Editing a minibinder against a Bacillus cereus group head-tail connector protein

The target was the head-tail connector protein from the Bacillus cereus group, or possibly one domain of it.

Target sequence: MVLTLKEAKKYLRVDGNEEDDLITSFVIAAEIYIKNATSKNVDLKSELATLAARIFIAHWYENREAVGKAE

Starting binder sequence: NENEEGLSEEEIKFKSNYELLLLAVKTAIKLAKSEKKLKKLANEIVKAAKKDGLKLSKKDIKELFKEVEKDGGDSKYIKIVAKVFEKYLLQ

Predicted structure:
Amino acid sequence: MVLTLKEAKKYLRVDGNEEDDLITSFVIAAEIYIKNATSKNVDLKSELATLAARIFIAHWYENREAVGKAE
Amino acid sequence: NENEEGLSEEEIKFKSNYELLLLAVKTAIKLAKSEKKLKKLANEIVKAAKKDGLKLSKKDIKELFKEVEKDGGDSKYIKIVAKVFEKYLLQ
């Protein structure tokens, strides 16, 4: 995965485990988005891929009520 | 080398890193909440690109931001990121 759950929580400054499933879903969604937006040759462990993923998860985490209730 | 269309391994890596750079820049501009936070993020993107070994010429930067403009982002935000790229790559 582009980020581990531990790395994502560290970046988001989340200490508890209550949101682990939600944060994991954001990491998975970020990886899928990056794969779909780029060619198959990209390195998902690169600094740029990791940074792109962190931008997405920070945005979704800050808006998590909207993401969780959007329908 | 397992090249697509005769590209060398170095050319493939450059194109791949360029795609990631373009995605990061577009995303940063689209999700920007303030000019100050965007400038800080632009500096982080430059650092990440350098750590990945991506080297951009003046022409590459112009082409990058032409692609960013096609995405329809805020022109003021685009200029902020472009200025960071020019400053750090042209010093």
């Amino acid at each position: 995965m582009v980020l581990t759950l531990k790395e994502a929580k560290k970046y988001l400054r989340v200490d508890g485990n209550e949101e682990d499933d939600l944060i994991t879903s954001f990491v998975i969604a970020a990886e899928i988005y990056i794969k779909n937006a780029t060619s198959k040759n990209v390195d998902l462990k690169s600094e740029l891929a990791t940074l792109a993923a962190r931008i997405f998860i920070a945005h979704w985490y800050e808006n998590r009520e909207a993401v969780g209730k959007a329908e | 080398n397992e090249n697509e269309e005769g590209l060398s391994e170095e050319e493939i890596k450059f194109k791949s890193n360029y795609e990631l750079l373009l995605l990061a820049v577009k995303t940063a501009i689209k999700l920007a909440k303030s000019e100050k936070k965007l400038k800080k993020l632009a500096n982080e993107i430059v650092k990440a690109a350098k750590k990945d070994g991506l080297k951009l010429s003046k022409k590459d930067i112009k082409e990058l931001f032409k692609e960013v403009e096609k995405d329809g982002g805020d022109s003021k935000y685009i200029k902020i990121v472009a200025k960071v790229f020019e400053k750090y790559l042209l010093q």

All the structures and binding outcomes here are computational predictions, and none has been measured in the lab.

1. The L54->M variant had predicted binding on par with that of the incumbent, which at this point was the starting design. Binder L54 sat in a loop and only grazed target L48, and methionine did the same. Trading one hydrophobic side chain for a more flexible one probably mattered little because neither reached far into the interface. The edit was not kept.

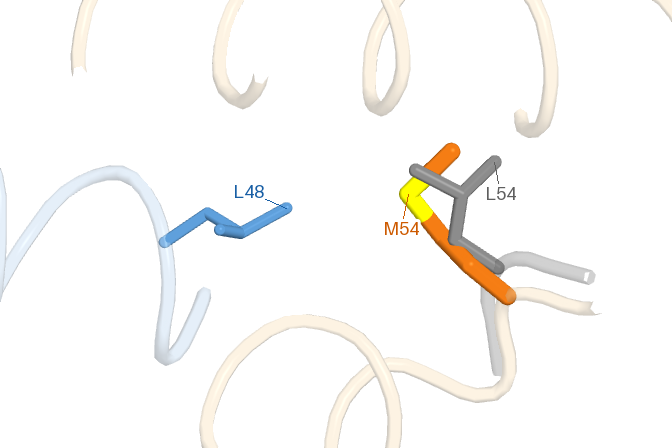
L54->M beside target L48, with the old side chain in gray, the new one in orange and the target's residues in blue. In every panel, a dashed line is a polar contact in that particular model; a bond that most other predictions lack is treated as absent in the text.

2. E19->A and A24->L, made together in the binder's first helix, raised predicted affinity. Binder E19 had rested against target T38 and hydrogen-bonded to target S39, including its backbone. Alanine kept the T38 contact and gave up those bonds. Binder A24 had only brushed target I55, whereas leucine settled against target L48, L51 and A52. The neighbors adjusted too: binder N17 picked up target L48, L20 picked up target T38, and L23 picked up target F56. Meanwhile, binder S16, L21 and T27 loosened from target V42, L48 and I55, respectively. A plausible reading is that leucine filled a hydrophobic space that alanine had left empty, but the edits were never tried apart, so neither can take the credit alone. Both were carried forward in the new incumbent.

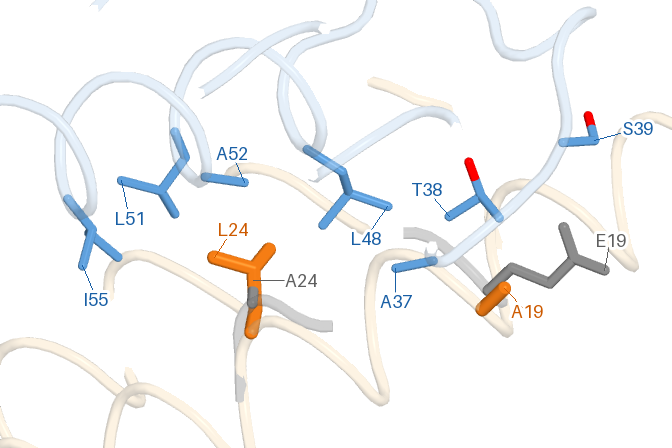
E19->A and A24->L with target A37, T38, S39, L48, L51, A52 and I55.

3. In the E44->Q variant, the modelled interaction with the target was preserved. Binder E44, in the second helix, lightly touched target L51 and R54, and glutamine kept only the faint L51 contact. An acid near an arginine can look important, but these two had not formed a salt bridge, which may be why removing the charge made so little difference. The incumbent stayed.

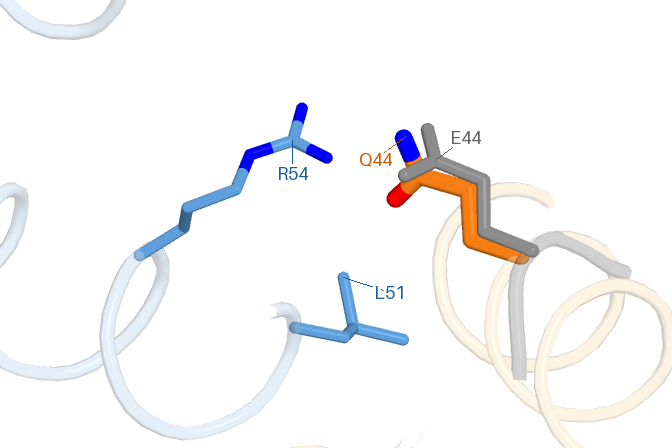
E44->Q near target L51 and R54.

4. Following S16->L and D52->H, the target was predicted to be bound far worse than by the incumbent. In the binder's first helix, S16 had skimmed target T38 and V42. Leucine extended that to target S39 and N41 without fitting firmly against any of them. In the second helix, binder D52 had lain against target S46, E47 and L48 and hydrogen-bonded to the backbone of E47 and L48. Histidine retained only the S46 contact. Binder A48 and A49 also came away from target L48, and a new salt bridge from binder K51 to target E47 was not enough to compensate. Aspartate is well suited to accepting hydrogen bonds from the exposed backbone NH groups at the start of a helix, which is where target E47 and L48 sit. Losing that anchor is the likeliest explanation, although the leucine may have contributed. Both edits were dropped.

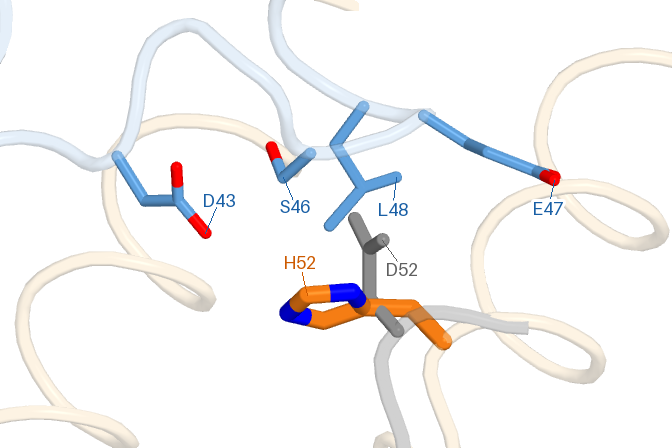
D52->H with target D43, S46, E47 and L48.

5. For the S16->Q variant, predicted binding was stronger than the incumbent's. Where the binder's serine had only skimmed target T38 and V42, glutamine hydrogen-bonded to the backbone of target N41 and leaned against V42. Serine had made these same contacts in the starting design, but no longer held them after variant 2. Glutamine's greater reach presumably let it recover them, and its chemistry suits a target loop that offers a polar backbone next to a hydrophobic side chain. As this was a single edit, the gain can be assigned to it. The variant became the incumbent, now carrying Q16, A19 and L24.

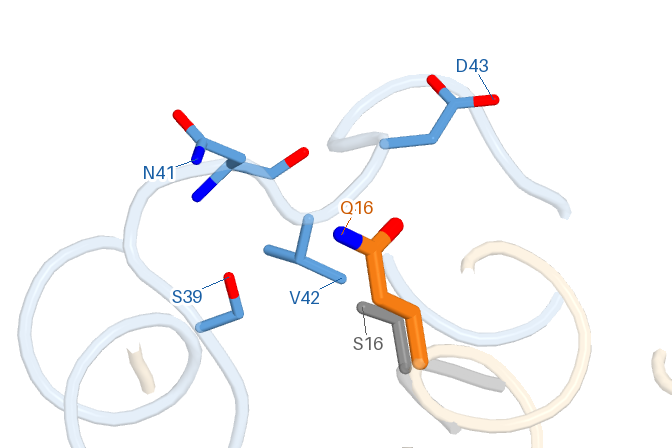
S16->Q beside target S39, N41, V42 and D43.

6. N3->D left predicted affinity essentially unchanged. Position 3 lay in the loop at the binder's N-terminus, and neither asparagine nor aspartate made lasting contact with the target. Neighboring binder E4 gained a hydrogen bond to target S39, with no evident benefit. A bond from an exposed and probably mobile tail may be worth little, since it has to compete with water. The edit was not kept.

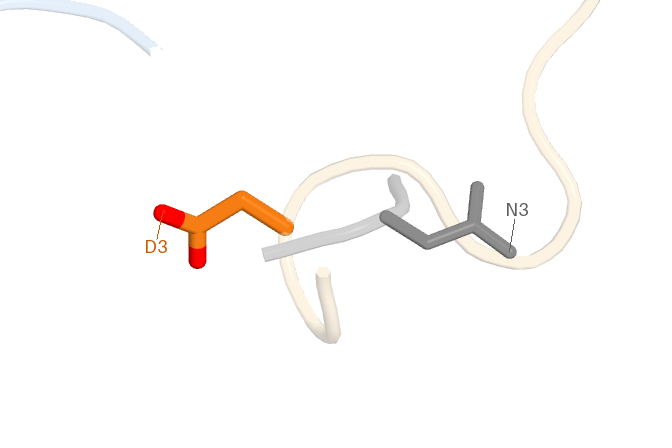
N3->D, with the old binder laid onto the new pose and no target residue close enough to draw.

7. With N3->D and L31->I together, the computed interaction held at about the incumbent's level. Binder position 3 again stayed clear of the target. In the first helix, isoleucine lay against target H59 just as L31 had, so that contact seemed to accept either branching pattern. Elsewhere, binder E44 settled against target L51, and the salt bridge between binder K33 and target E62 disappeared. Those shifts may have offset each other, or both may have been minor. Neither edit was carried forward.

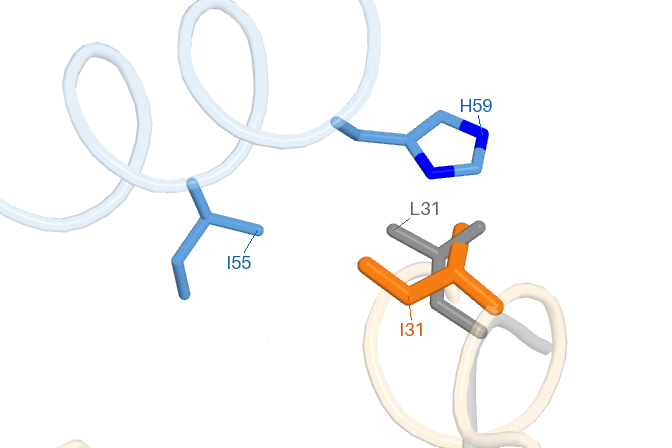
L31->I near target I55 and H59.

8. After L24->M and T27->W, both in the binder's first helix, the target was expected to be bound worse than by the incumbent. Methionine met the same target residues as leucine had, L48, L51 and A52. Binder T27 had touched only target F56, while tryptophan spread across target Y33, F56, H59 and W60 and hydrogen-bonded to Y33. That looks like a gain until you check the neighbors. Binder L23 lost target I34 and A37, and binder L20 exchanged target V42 for I34. The bulky indole may have nudged the helix out of its seat, or methionine may have filled its space less snugly, and this variant could not separate the two. Both edits were discarded.

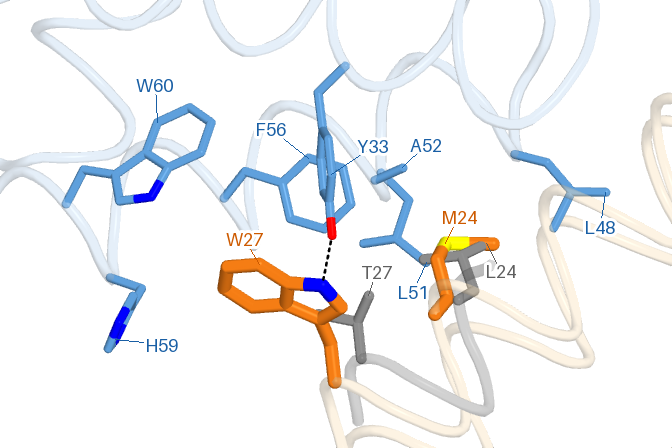
L24->M and T27->W among target Y33, L48, L51, A52, F56, H59 and W60.

9. Binding of the variant with L23->F and K30->Y was predicted to be much weaker than the incumbent's. Binder L23, in the first helix, had nestled against target Y33, I34, A37 and F56. Phenylalanine kept A37 and F56 and reached target A52, but lost Y33 and I34. Further along the helix, binder position 30 made no sustained target contact as either lysine or tyrosine. Suspicion therefore fell on the rigid ring at position 23, though this pair alone could not establish the cause. The incumbent was retained.

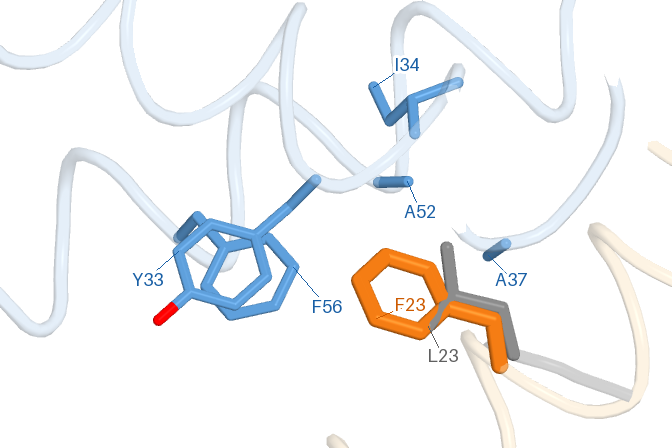
L23->F with target Y33, I34, A37, A52 and F56.

10. I12->K kept predicted affinity about where it was. Binder I12, in the first helix, had touched target N41 in the starting design but had no persistent contact in the incumbent, and lysine made none either. A charged side chain is usually easy to accommodate outside the interface. The distant salt bridge from binder K33 to target E62 vanished again without an apparent cost. The edit was not adopted.

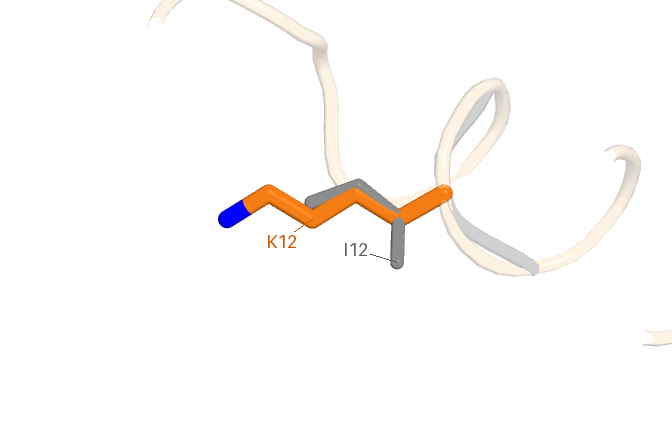
I12->K, with no target residue near enough to draw.

11. In the variant with L31->I alone, the predicted interaction was maintained. The binder's isoleucine rested against target H59 as leucine had, and no other contacts changed. This agreed with variant 7 and suggested that a medium-sized aliphatic side chain serves here without needing an exact shape. The incumbent kept L31.

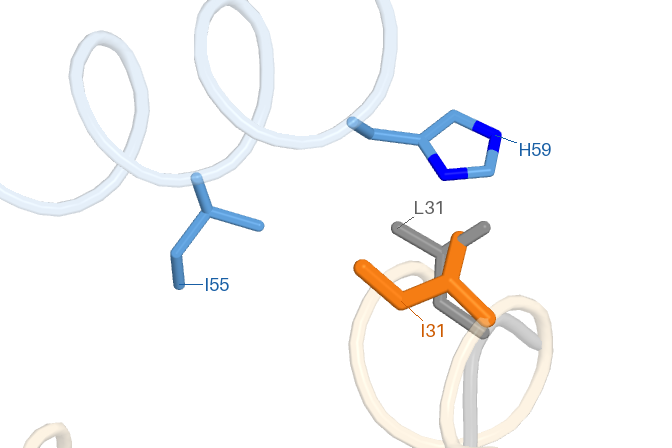
L31->I alongside target I55 and H59.

12. Following L20->Y, the binder was predicted to hold the target far less well than the incumbent did. Binder L20, in the first helix, had fitted among target T38, V42, L48 and A49. Tyrosine kept all of these, added target I34 and S46, and hydrogen-bonded to the backbone of target D43. The contacts alone do not explain the large drop. One possibility is that a pocket already well filled by leucine could take the longer, rigid side chain only with strain. Touching more of the target was evidently no guarantee of a better prediction, and the edit was rejected.

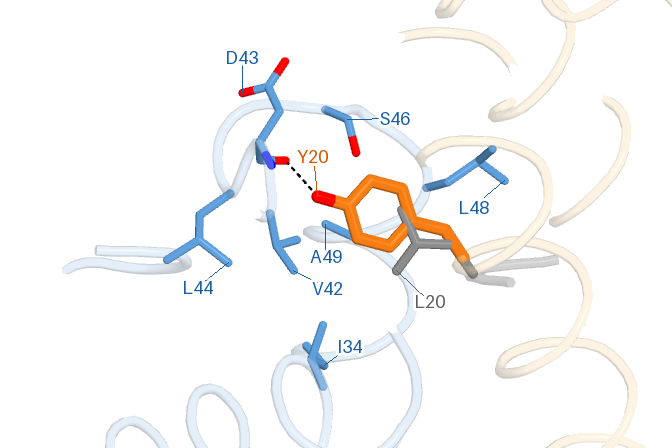
L20->Y among target I34, V42, D43, L44, S46, L48 and A49.

13. The variant combining E2->D and N3->D matched the incumbent in predicted binding. Both positions lay in the binder's N-terminal loop and had no stable contact with the target before or after. Shortening one acidic side chain and adding another presumably altered only a surface facing solvent. Neither edit was kept.

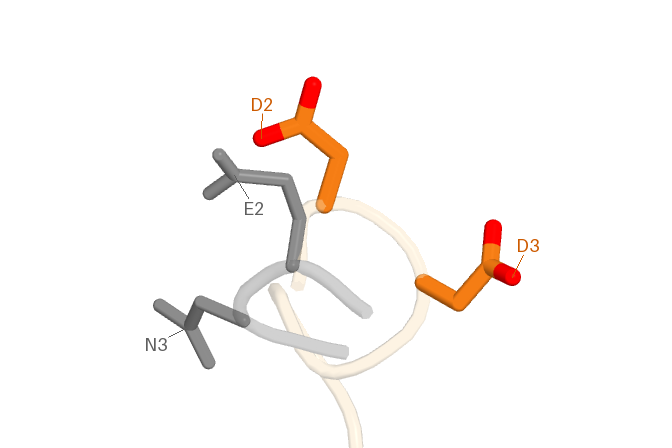
E2->D and N3->D, with no target residue within drawing distance.

14. L20->A together with L24->I sharply lowered predicted affinity. Alanine at binder position 20 only grazed target T38, V42 and L48, and no longer reached target A49. Isoleucine at binder position 24 held target L48 and A52 but lost L51. Binder L23 also let go of target Y33, while binder Q16 gained contact with target N41 and binder L21 with target L48. Both edits thinned the hydrophobic contact along the first helix, so their shares of the loss are unknown. Taken with variant 12, the result suggested that position 20 is sensitive to fit, with alanine probably too small and tyrosine too large. The incumbent stayed.

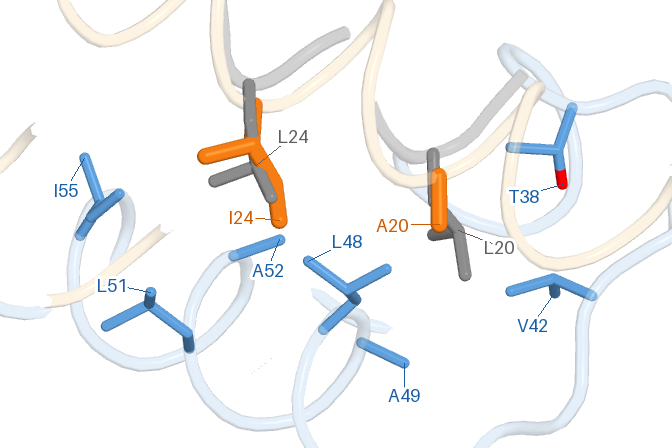
L20->A and L24->I with target T38, V42, L48, A49, L51, A52 and I55.

15. In the A82->R variant, the modelled interaction was about the same as the incumbent's. Position 82 lay in the binder's fourth helix, and neither the small alanine nor the long, charged arginine engaged the target. With no partner there, the added charge presumably had nothing to contribute. The edit was left behind.

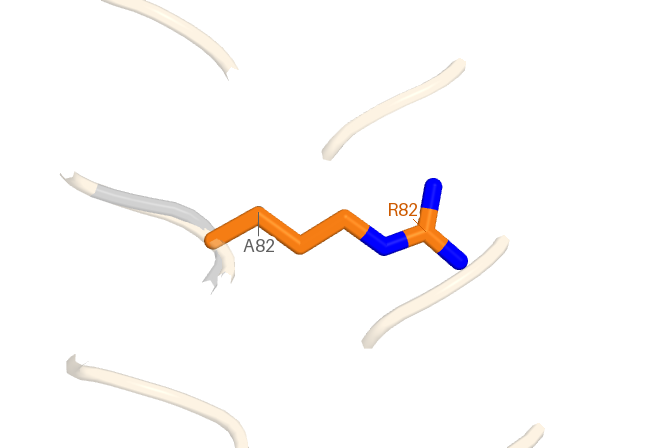
A82->R, with no target residue close enough to show.

16. After K33->Q, the target was expected to be bound about as well as by the incumbent. Binder K33, in the loop after the first helix, had formed a salt bridge with target E62, and neutral glutamine made no lasting contact in its place. This tested directly what variants 7 and 10 had suggested, that the bridge was dispensable in the predictions. Exposed ion pairs often contribute little because water solvates both charges well. The incumbent kept its lysine.

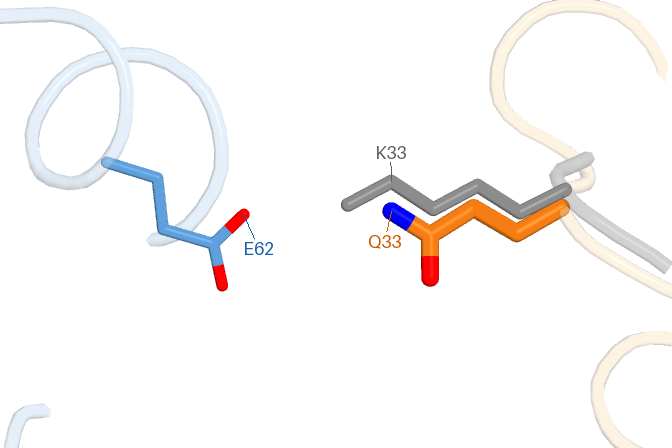
K33->Q near target E62.

17. The K30->F variant's predicted binding was level with the incumbent's. Neither lysine nor phenylalanine at this position in the binder's first helix made a consistent target contact, so the new hydrophobic surface apparently went unused. That an aromatic ring was tolerated here also made K30->Y a less likely cause of the drop in variant 9. The edit was not carried forward.

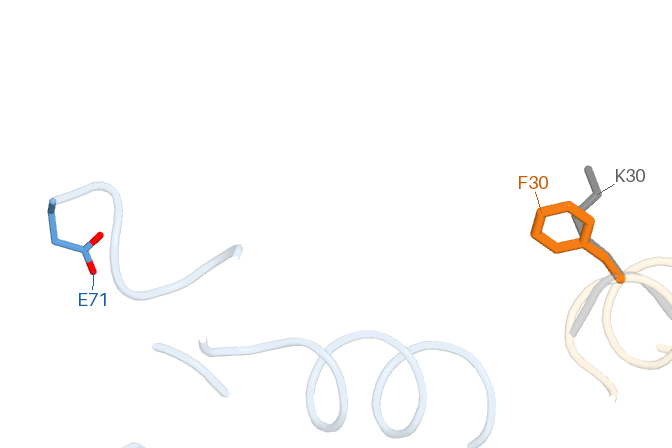
K30->F with target E71.

18. L23->F on its own greatly reduced predicted affinity. This time the binder's phenylalanine kept all of leucine's partners, target Y33, I34, A37 and F56, and added target A52. Over in the second helix, binder A49 lost its contact with target L48. The edit was thus sufficient for a large drop like that in variant 9, and the lost Y33 and I34 contacts seen there could not be the general explanation. The contacts leave the cause unclear, but both results fit a ring too bulky or rigid for a site that suits leucine. The edit was rejected.

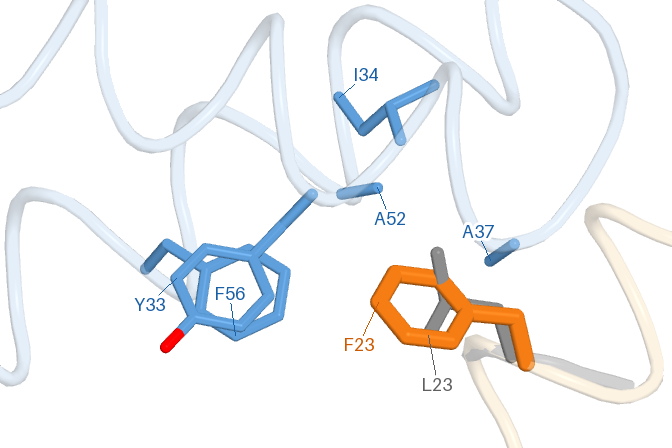
L23->F against target Y33, I34, A37, A52 and F56.

The best design overall was variant 5, which carried S16->Q, E19->A and A24->L. It was predicted to bind better than the starting design, and its interface was modelled with confidence.

Final binder sequence: NENEEGLSEEEIKFKQNYALLLLLVKTAIKLAKSEKKLKKLANEIVKAAKKDGLKLSKKDIKELFKEVEKDGGDSKYIKIVAKVFEKYLLQ

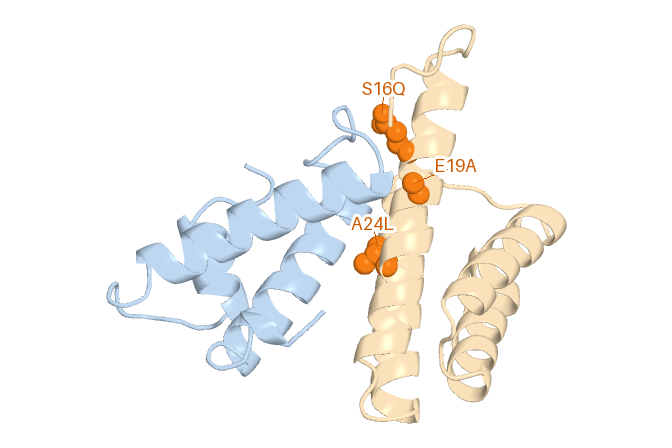
The whole final complex, with the target in pale blue, the binder in pale orange and the side chains that differ from the start as orange spheres.

For this target, the predictions favor a closely fitted aliphatic face on the binder's first helix. Leucine is the preferred residue among those tried at binder position 20 (against target T38, V42, L48 and A49), position 23 (target Y33, I34, A37 and F56) and position 24 (target L48, L51 and A52), although edits at 24 were only tested in pairs. Small residues flank them, with binder A19 against target T38 and binder T27 against target F56. Either leucine or isoleucine serves at binder position 31, beside target H59. In the second helix, binder L41, I45, A48 and A49 extend the hydrophobic face over target I55, L51 and L48, but were never edited.

The favored polar contacts are those to the target's backbone: glutamine at binder position 16 for target N41 and, on less direct evidence, aspartate at binder position 52 for target E47 and L48. The predictions argue against tyrosine at binder position 20 and phenylalanine at 23, and the paired edits warrant caution with alanine at 20, tryptophan at 27 and histidine at 52. The salt bridge to target E62 appears optional, and the edits tried at binder positions 2, 3, 12, 30, 44, 54 and 82 offered no predicted gain.